Substitutions in a minibinder against FtsZ

Target, cell division protein FtsZ from Enterobacterales (possibly one domain of it): MYGTQEVIRACVKPGMLVRHEGKTYQASANKNGKLYLFNLTESKRITDIFVEVCLNSRGEPLIN

Starting minibinder, 88 residues: SSSATARYLRAHVARRLAPAKRRYARVAAALPPSDALDALENAISEFEDYVENILNDPNISDSQAIRKVTNTVARFARLFARNLGKLA

The site on the target comprised strand residues Gln5 to Ile8 and Phe50, helical residues Arg9 to Cys11, and loop residues Lys13, Gly33 and Ile49. The binder faced it with helices 2 and 3. Every gain, loss or lack of change described here, like every structure, was computed and not measured. Each design introduced substitutions into the baseline, meaning the best binder up to that point.

The first design carried Glu46Ile in helix 2, where the glutamate had formed a salt bridge with target Arg9. Predicted binding was weaker, and the starting sequence remained the baseline. Isoleucine only grazed target Arg9, Ala10 and Ile49. A hydrophobic side chain was probably a poor replacement for an acid beside the positively charged arginine.

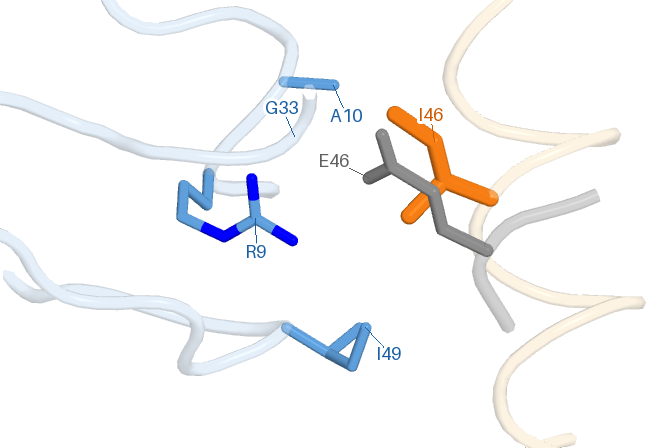
Glu46Ile with target Arg9, Ala10, Gly33 and Ile49; in close-ups the old side chain is gray, the new one orange and the target's residues blue. Here and below, any dashes link polar atoms that lie close in one sampled model; the text follows the consensus of the predictions, so the two can differ.

Leu79Ile changed a helix 3 leucine that lay against target Glu6, Val7, Ile8 and Phe50. The design underperformed the baseline by a wide margin in silico. Isoleucine reached the same residues, so the contacts alone did not explain the loss. Its branch next to the backbone may have suited both the helix and the target surface less well.

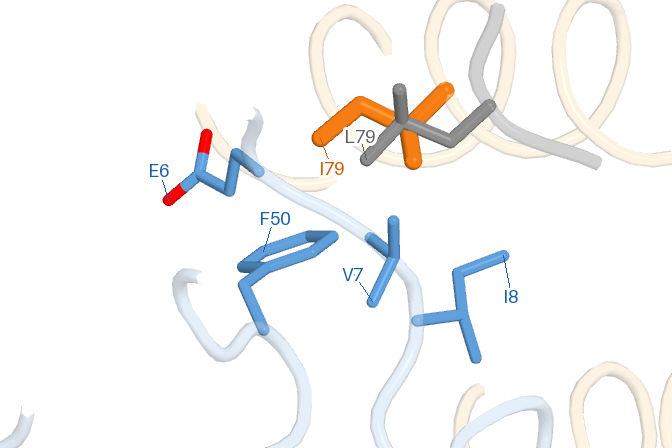
Leu79Ile with target Glu6, Val7, Ile8 and Phe50.

Phe76Gln replaced a helix 3 ring that rested on target Ile8 and Phe50. The predicted effect was strongly negative. The variant could not be placed reliably on the target, leaving its contacts uncertain. A polar amide presumably could not stand in for the ring on this hydrophobic patch.

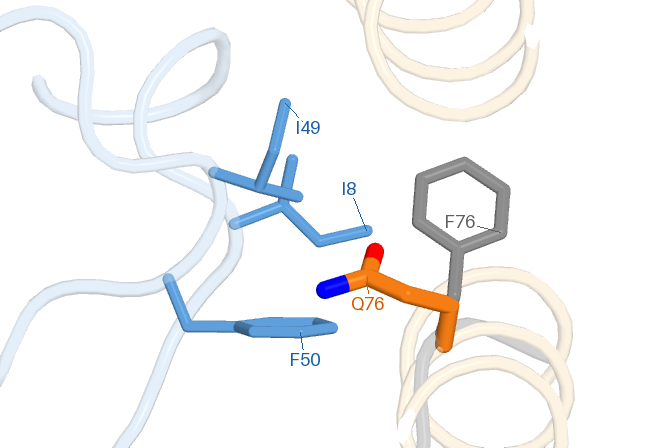
Phe76Gln, overlaid on the earlier design's placement, with target Ile8, Ile49 and Phe50.

Ala43Leu enlarged a helix 2 residue that just brushed target Ile8 and Ala10. Predicted binding was much weaker than for the baseline. No dependable arrangement of the complex emerged, so crowding between the helix and the target was only a plausible explanation.

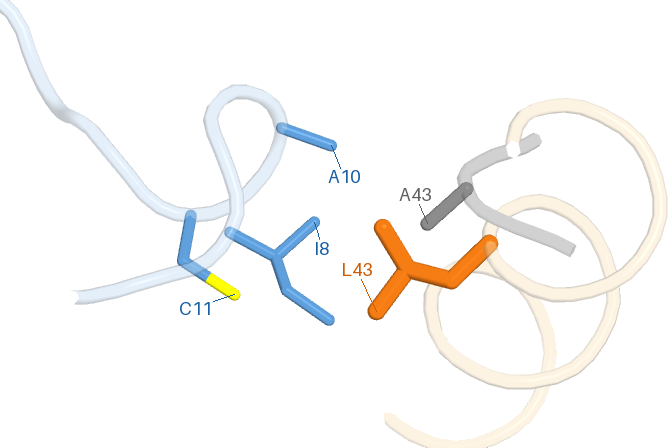
Ala43Leu with target Ile8, Ala10 and Cys11.

Thr72Asp put an acid in helix 3, where threonine had leaned on target Phe50. The modelled interface improved, and this design became the baseline. Aspartate still touched target Phe50 and gained no new partner, so the contacts left the benefit unexplained.

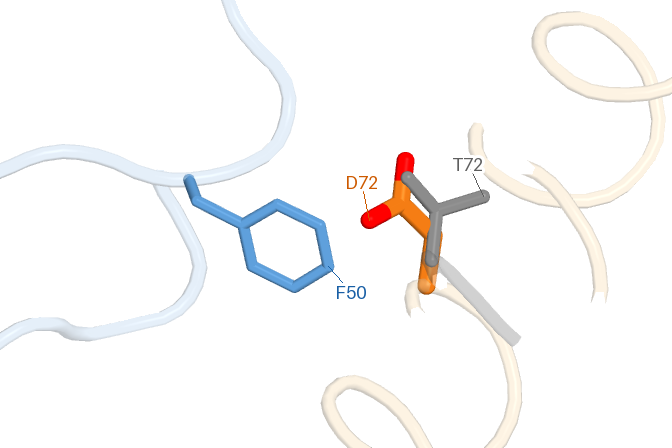
Thr72Asp beside target Phe50.

Ala39Thr and Glu46Asp came together in helix 2. The alanine had lightly touched target Ala10, and the glutamate had paired with target Arg9. Predicted binding was about unchanged, and neither was kept. Binder Thr39 met target Cys11, while binder Leu40 and Asn83 lost contact with it. The shorter Asp46 gave up the salt bridge and only skimmed target Arg9, Ala10, Gly33 and Ile49. Retaining a negative charge, which isoleucine had lacked, may have been enough, or the threonine may have offset a loss.

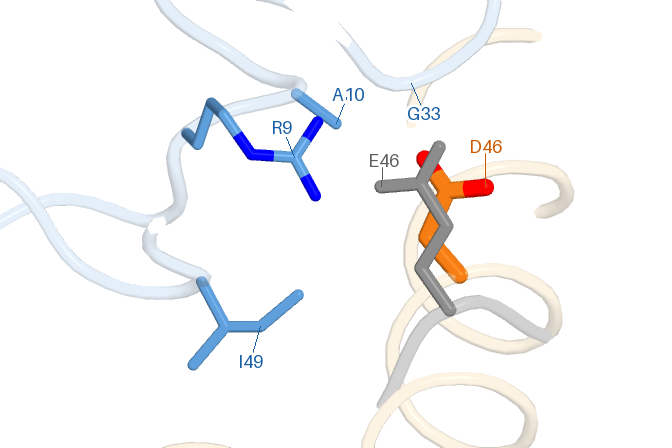
Glu46Asp with target Arg9, Ala10, Gly33 and Ile49.

The next design combined Phe76Tyr and Arg82Pro in helix 3. The phenylalanine had covered target Ile8 and Phe50; the arginine had lain along target Gln5, hydrogen bonding to it and to the backbone of target Glu6. The pair was predicted to destabilize the complex greatly. Tyrosine kept the ring's partners and added target Ile49, but proline made no lasting contact. Binder Leu40 also lost target Cys11, and binder Leu79 lost target Val7. Proline may have distorted the helix, although a cost from the tyrosine hydroxyl could not be excluded.

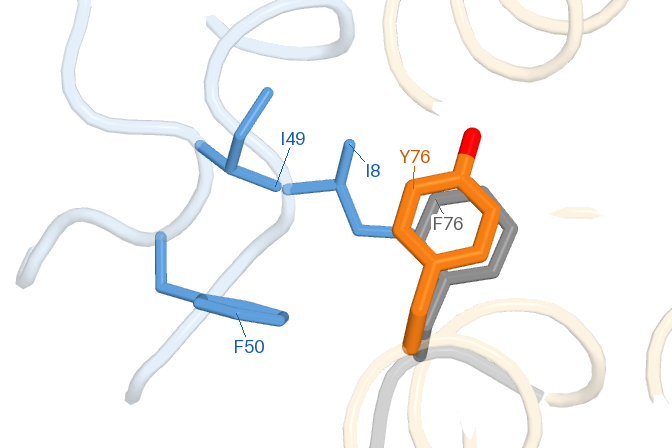
Phe76Tyr with target Ile8, Ile49 and Phe50.

Leu40Tyr replaced a helix 2 leucine that sat against target Cys11. The design underperformed the baseline in silico. Tyrosine kept that contact. Elsewhere, binder Phe76 reached target Ile49 and binder Asn83 hydrogen bonded to the backbone of target Ile8, while binder Arg82 came away from target Gln5. The bulky ring may have shifted the binder into a poorer fit despite the added contacts.

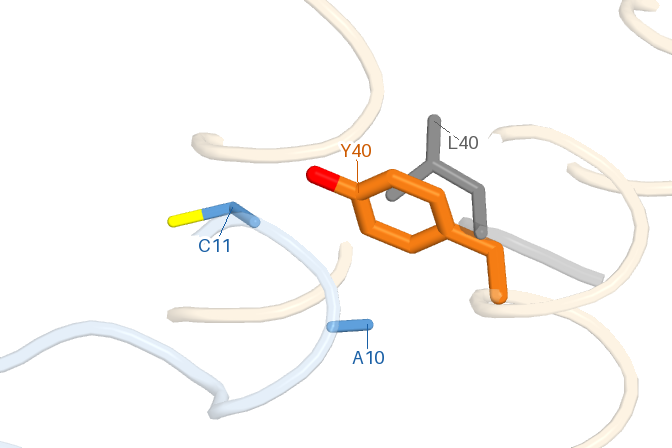
Leu40Tyr with target Ala10 and Cys11.

Leu79Ile was then made on the baseline containing Asp72, where the leucine still touched target Glu6, Val7, Ile8 and Phe50. Predicted binding was again far weaker. The partners were once more unchanged, suggesting that side-chain shape mattered here beyond size and hydrophobicity, which the two isomers share.

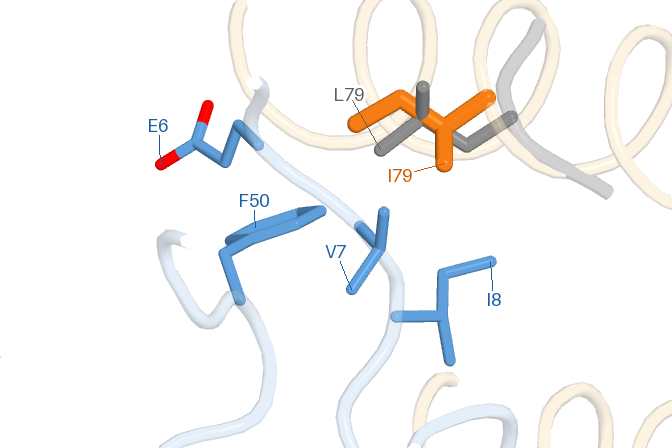
Leu79Ile among target Glu6, Val7, Ile8 and Phe50.

Ala36Asp in helix 2 and Ala77Leu in helix 3 replaced alanines that had no consistent contact with the target. The predicted effect was positive, and both entered the baseline. Binder Asp36 formed a salt bridge with target Lys13, whereas Leu77 stayed off the interface. The new charge pair was the more visible explanation, but neither substitution was tested alone, and leucine might have acted within the binder.

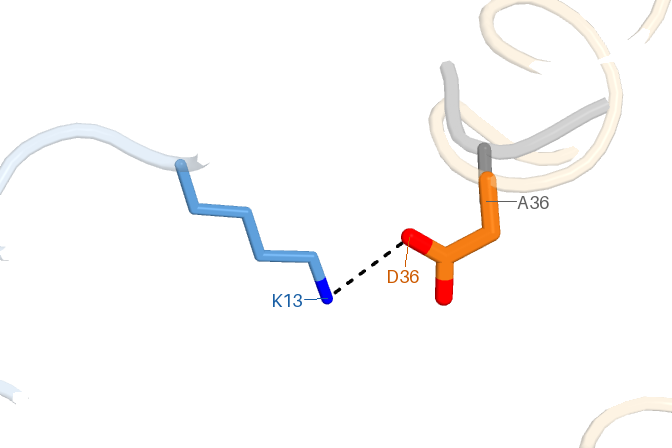
Ala36Asp beside target Lys13.

Arg75Val removed a helix 3 arginine that formed a salt bridge with target Glu6 and rested on target Phe50. The design performed about as well as the baseline in silico and was not adopted. Valine kept only the contact with target Phe50. Binder Phe47 gained target Ile49, and binder Arg82 lost its contacts with target Gln5 and the Glu6 backbone. The salt bridge apparently contributed little net benefit, as is common for charge pairs exposed to water.

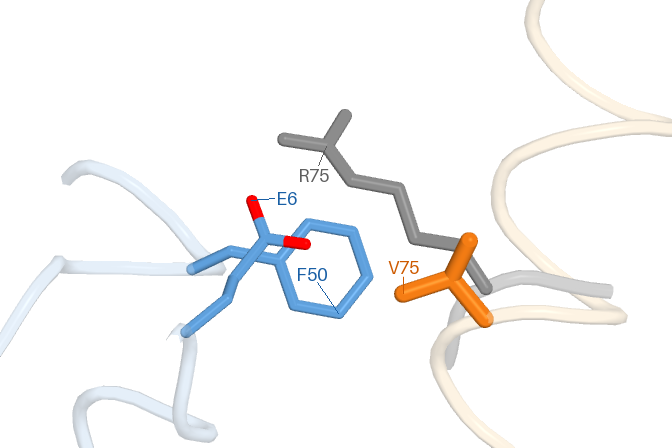
Arg75Val with target Glu6 and Phe50.

Arg78His and Arg82Met were paired in helix 3. Binder Arg78 had grazed target Glu6, while Arg82 had touched target Gln5 and hydrogen bonded to the backbone of target Glu6. The predicted effect was neutral, and the baseline stood. Neither new residue held a stable contact, so these arginines seemed dispensable. The earlier loss with Phe76Tyr and Arg82Pro therefore probably involved more than the missing arginine.

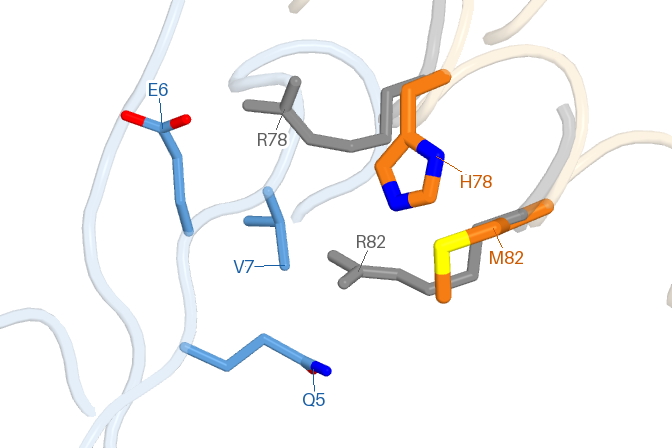
Arg82Met and Arg78His with target Gln5, Glu6 and Val7.

Asn83Glu changed a helix 3 residue lying against target Cys11. It was predicted to stabilize the complex and was carried forward. Glutamate kept the same partner without forming a salt bridge, so the contacts offered no clear reason. Its greater preference for helices, or longer-range electrostatics, might have helped.

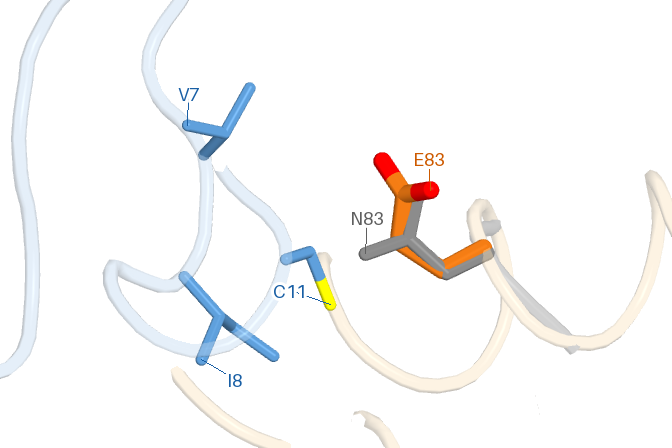
Asn83Glu with target Val7, Ile8 and Cys11.

Leu40Phe altered the helix 2 leucine, which by then only brushed target Cys11. The modelled interface deteriorated relative to the baseline. Phenylalanine made the same marginal contact, leaving no evident cause. Together with the tyrosine result, this suggested that an aromatic ring fitted the position less well than leucine.

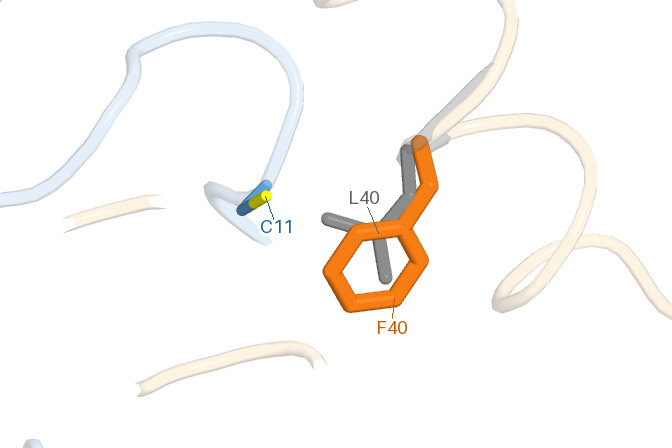
Leu40Phe beside target Cys11.

Ala43Val was combined with Arg75Lys. The alanine had just reached target Ile8 and Ala10, and the arginine had paired with target Glu6 while touching target Phe50. The design underperformed badly in silico. Valine pressed more closely on the alanine's neighbours, and lysine preserved both the salt bridge and the contact with target Phe50. Given the earlier Ala43Leu result, crowding at binder position 43 seemed the likelier cause, though it was not isolated.

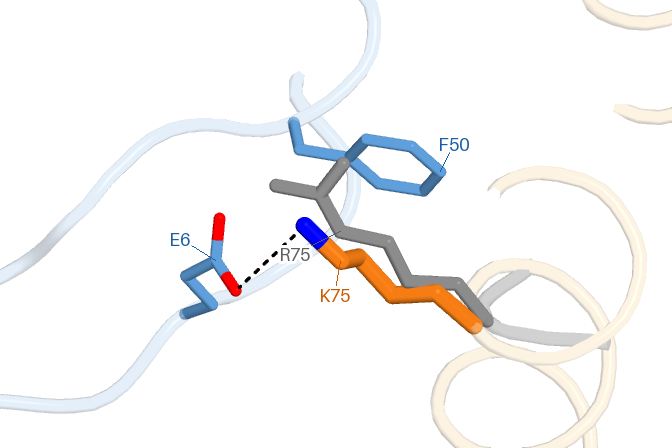
Arg75Lys with target Glu6 and Phe50.

Arg75Leu replaced the same arginine, with its salt bridge to target Glu6 and its contact with target Phe50. Predicted binding stayed about level, and the baseline was retained. Leucine touched only target Phe50, consistent with a nonpolar contact there being sufficient.

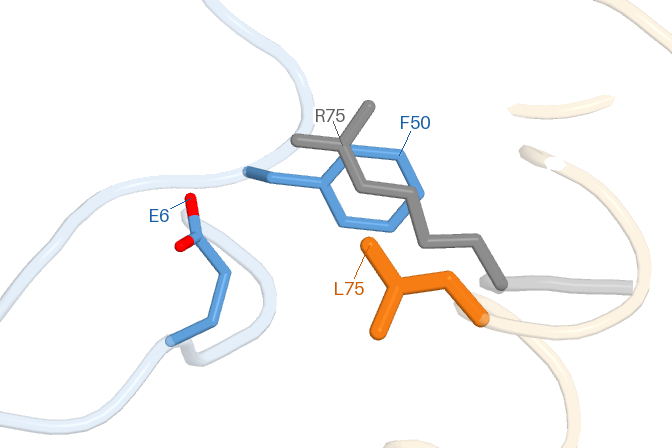
Arg75Leu with target Glu6 and Phe50.

Ala43Val next appeared with Leu79Met. The alanine had skimmed target Ile8 and Ala10, and the leucine had nestled among target Glu6, Val7, Ile8 and Phe50. The modelled interface deteriorated sharply. Valine again made fuller contact, and methionine kept the leucine's partners. Either could have been responsible, since both positions had been sensitive to single substitutions.

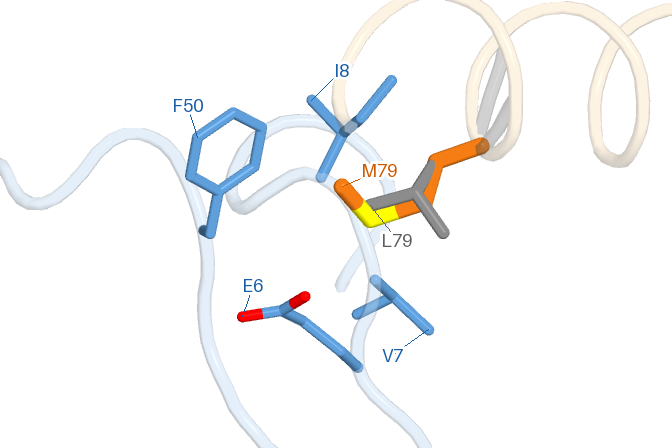
Leu79Met with target Glu6, Val7, Ile8 and Phe50.

Arg75Tyr put a ring in place of the arginine that engaged target Glu6 and Phe50. It was predicted to leave the stability of the complex about the same and was not kept. Tyrosine lay against both residues and hydrogen bonded to target Glu6, which binder Leu79 no longer touched. Position 75 appeared to accept quite different side chains.

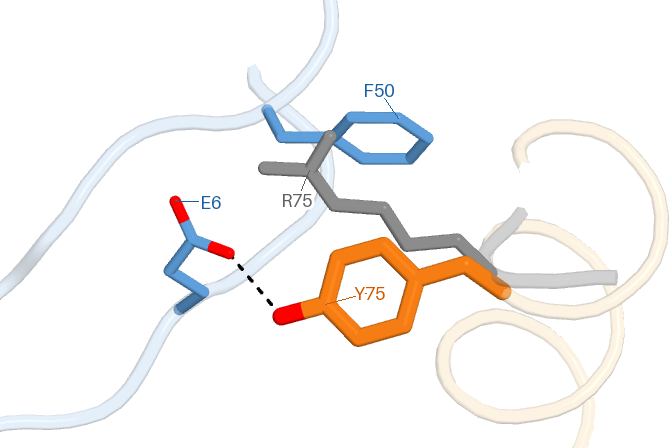
Arg75Tyr with target Glu6 and Phe50.

Val69Ile lengthened a helix 3 residue that had no persistent contact with the target. The predicted effect was neutral, leaving the baseline in place. Isoleucine also stayed clear of the target, which probably explained why this conservative change mattered little.

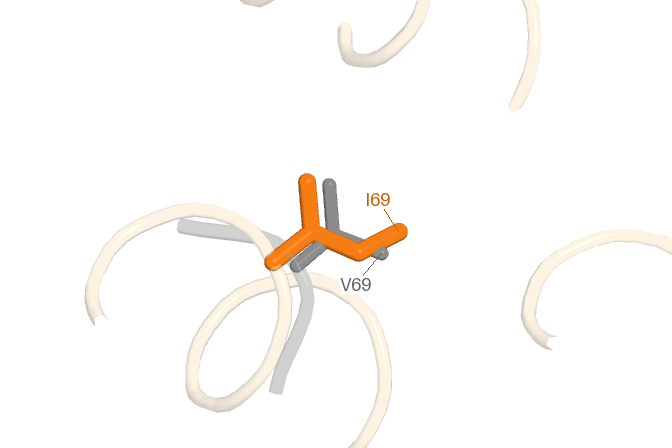
Val69Ile, with no target residue near enough to be drawn.

The best design overall carried Ala36Asp, Thr72Asp, Ala77Leu and Asn83Glu. It far outperformed the starting binder in silico, and its interface was predicted with confidence.

Its sequence was: SSSATARYLRAHVARRLAPAKRRYARVAAALPPSDDLDALENAISEFEDYVENILNDPNISDSQAIRKVTNDVARFLRLFARELGKLA

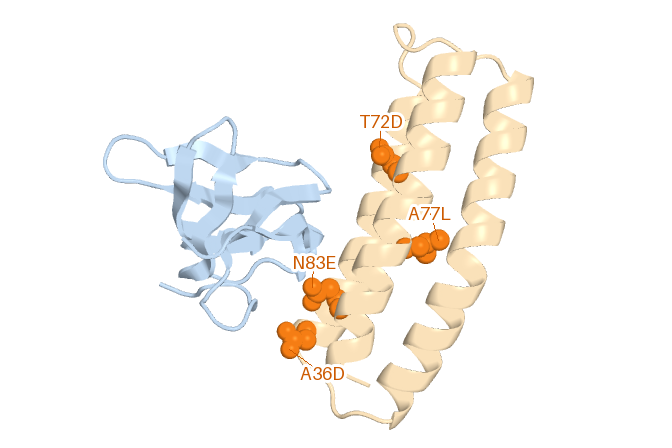
The whole final complex, with the target pale blue, the binder pale orange and the side chains that differ from the start as orange spheres.

The predictions favored a hydrophobic centre on binder helix 3: Phe76 on target Ile8 and Phe50, and Leu79 across target Glu6, Val7, Ile8 and Phe50. Binder Phe80 on target Ile8 and binder Tyr50 on target Ile49 extended this surface but were never varied. On helix 2, the favored residues were a small alanine at position 43 and leucine at position 40.

Around this centre, the predictions favored acidic binder residues: Glu46 opposite target Arg9, Asp72 by target Phe50, Glu83 by target Cys11, and Asp36 opposite target Lys13, the last tested only together with Leu77. Binder position 75 tolerated valine, leucine and tyrosine, all of which kept contact with target Phe50, and positions 78 and 82 could jointly do without arginine. The substitutions to avoid in the binder were glutamine at 76, isoleucine at 79 or 46, aromatic rings at 40 and added bulk at 43, along with the combinations of Tyr76 with Pro82 and of Val43 with Met79 or Lys75.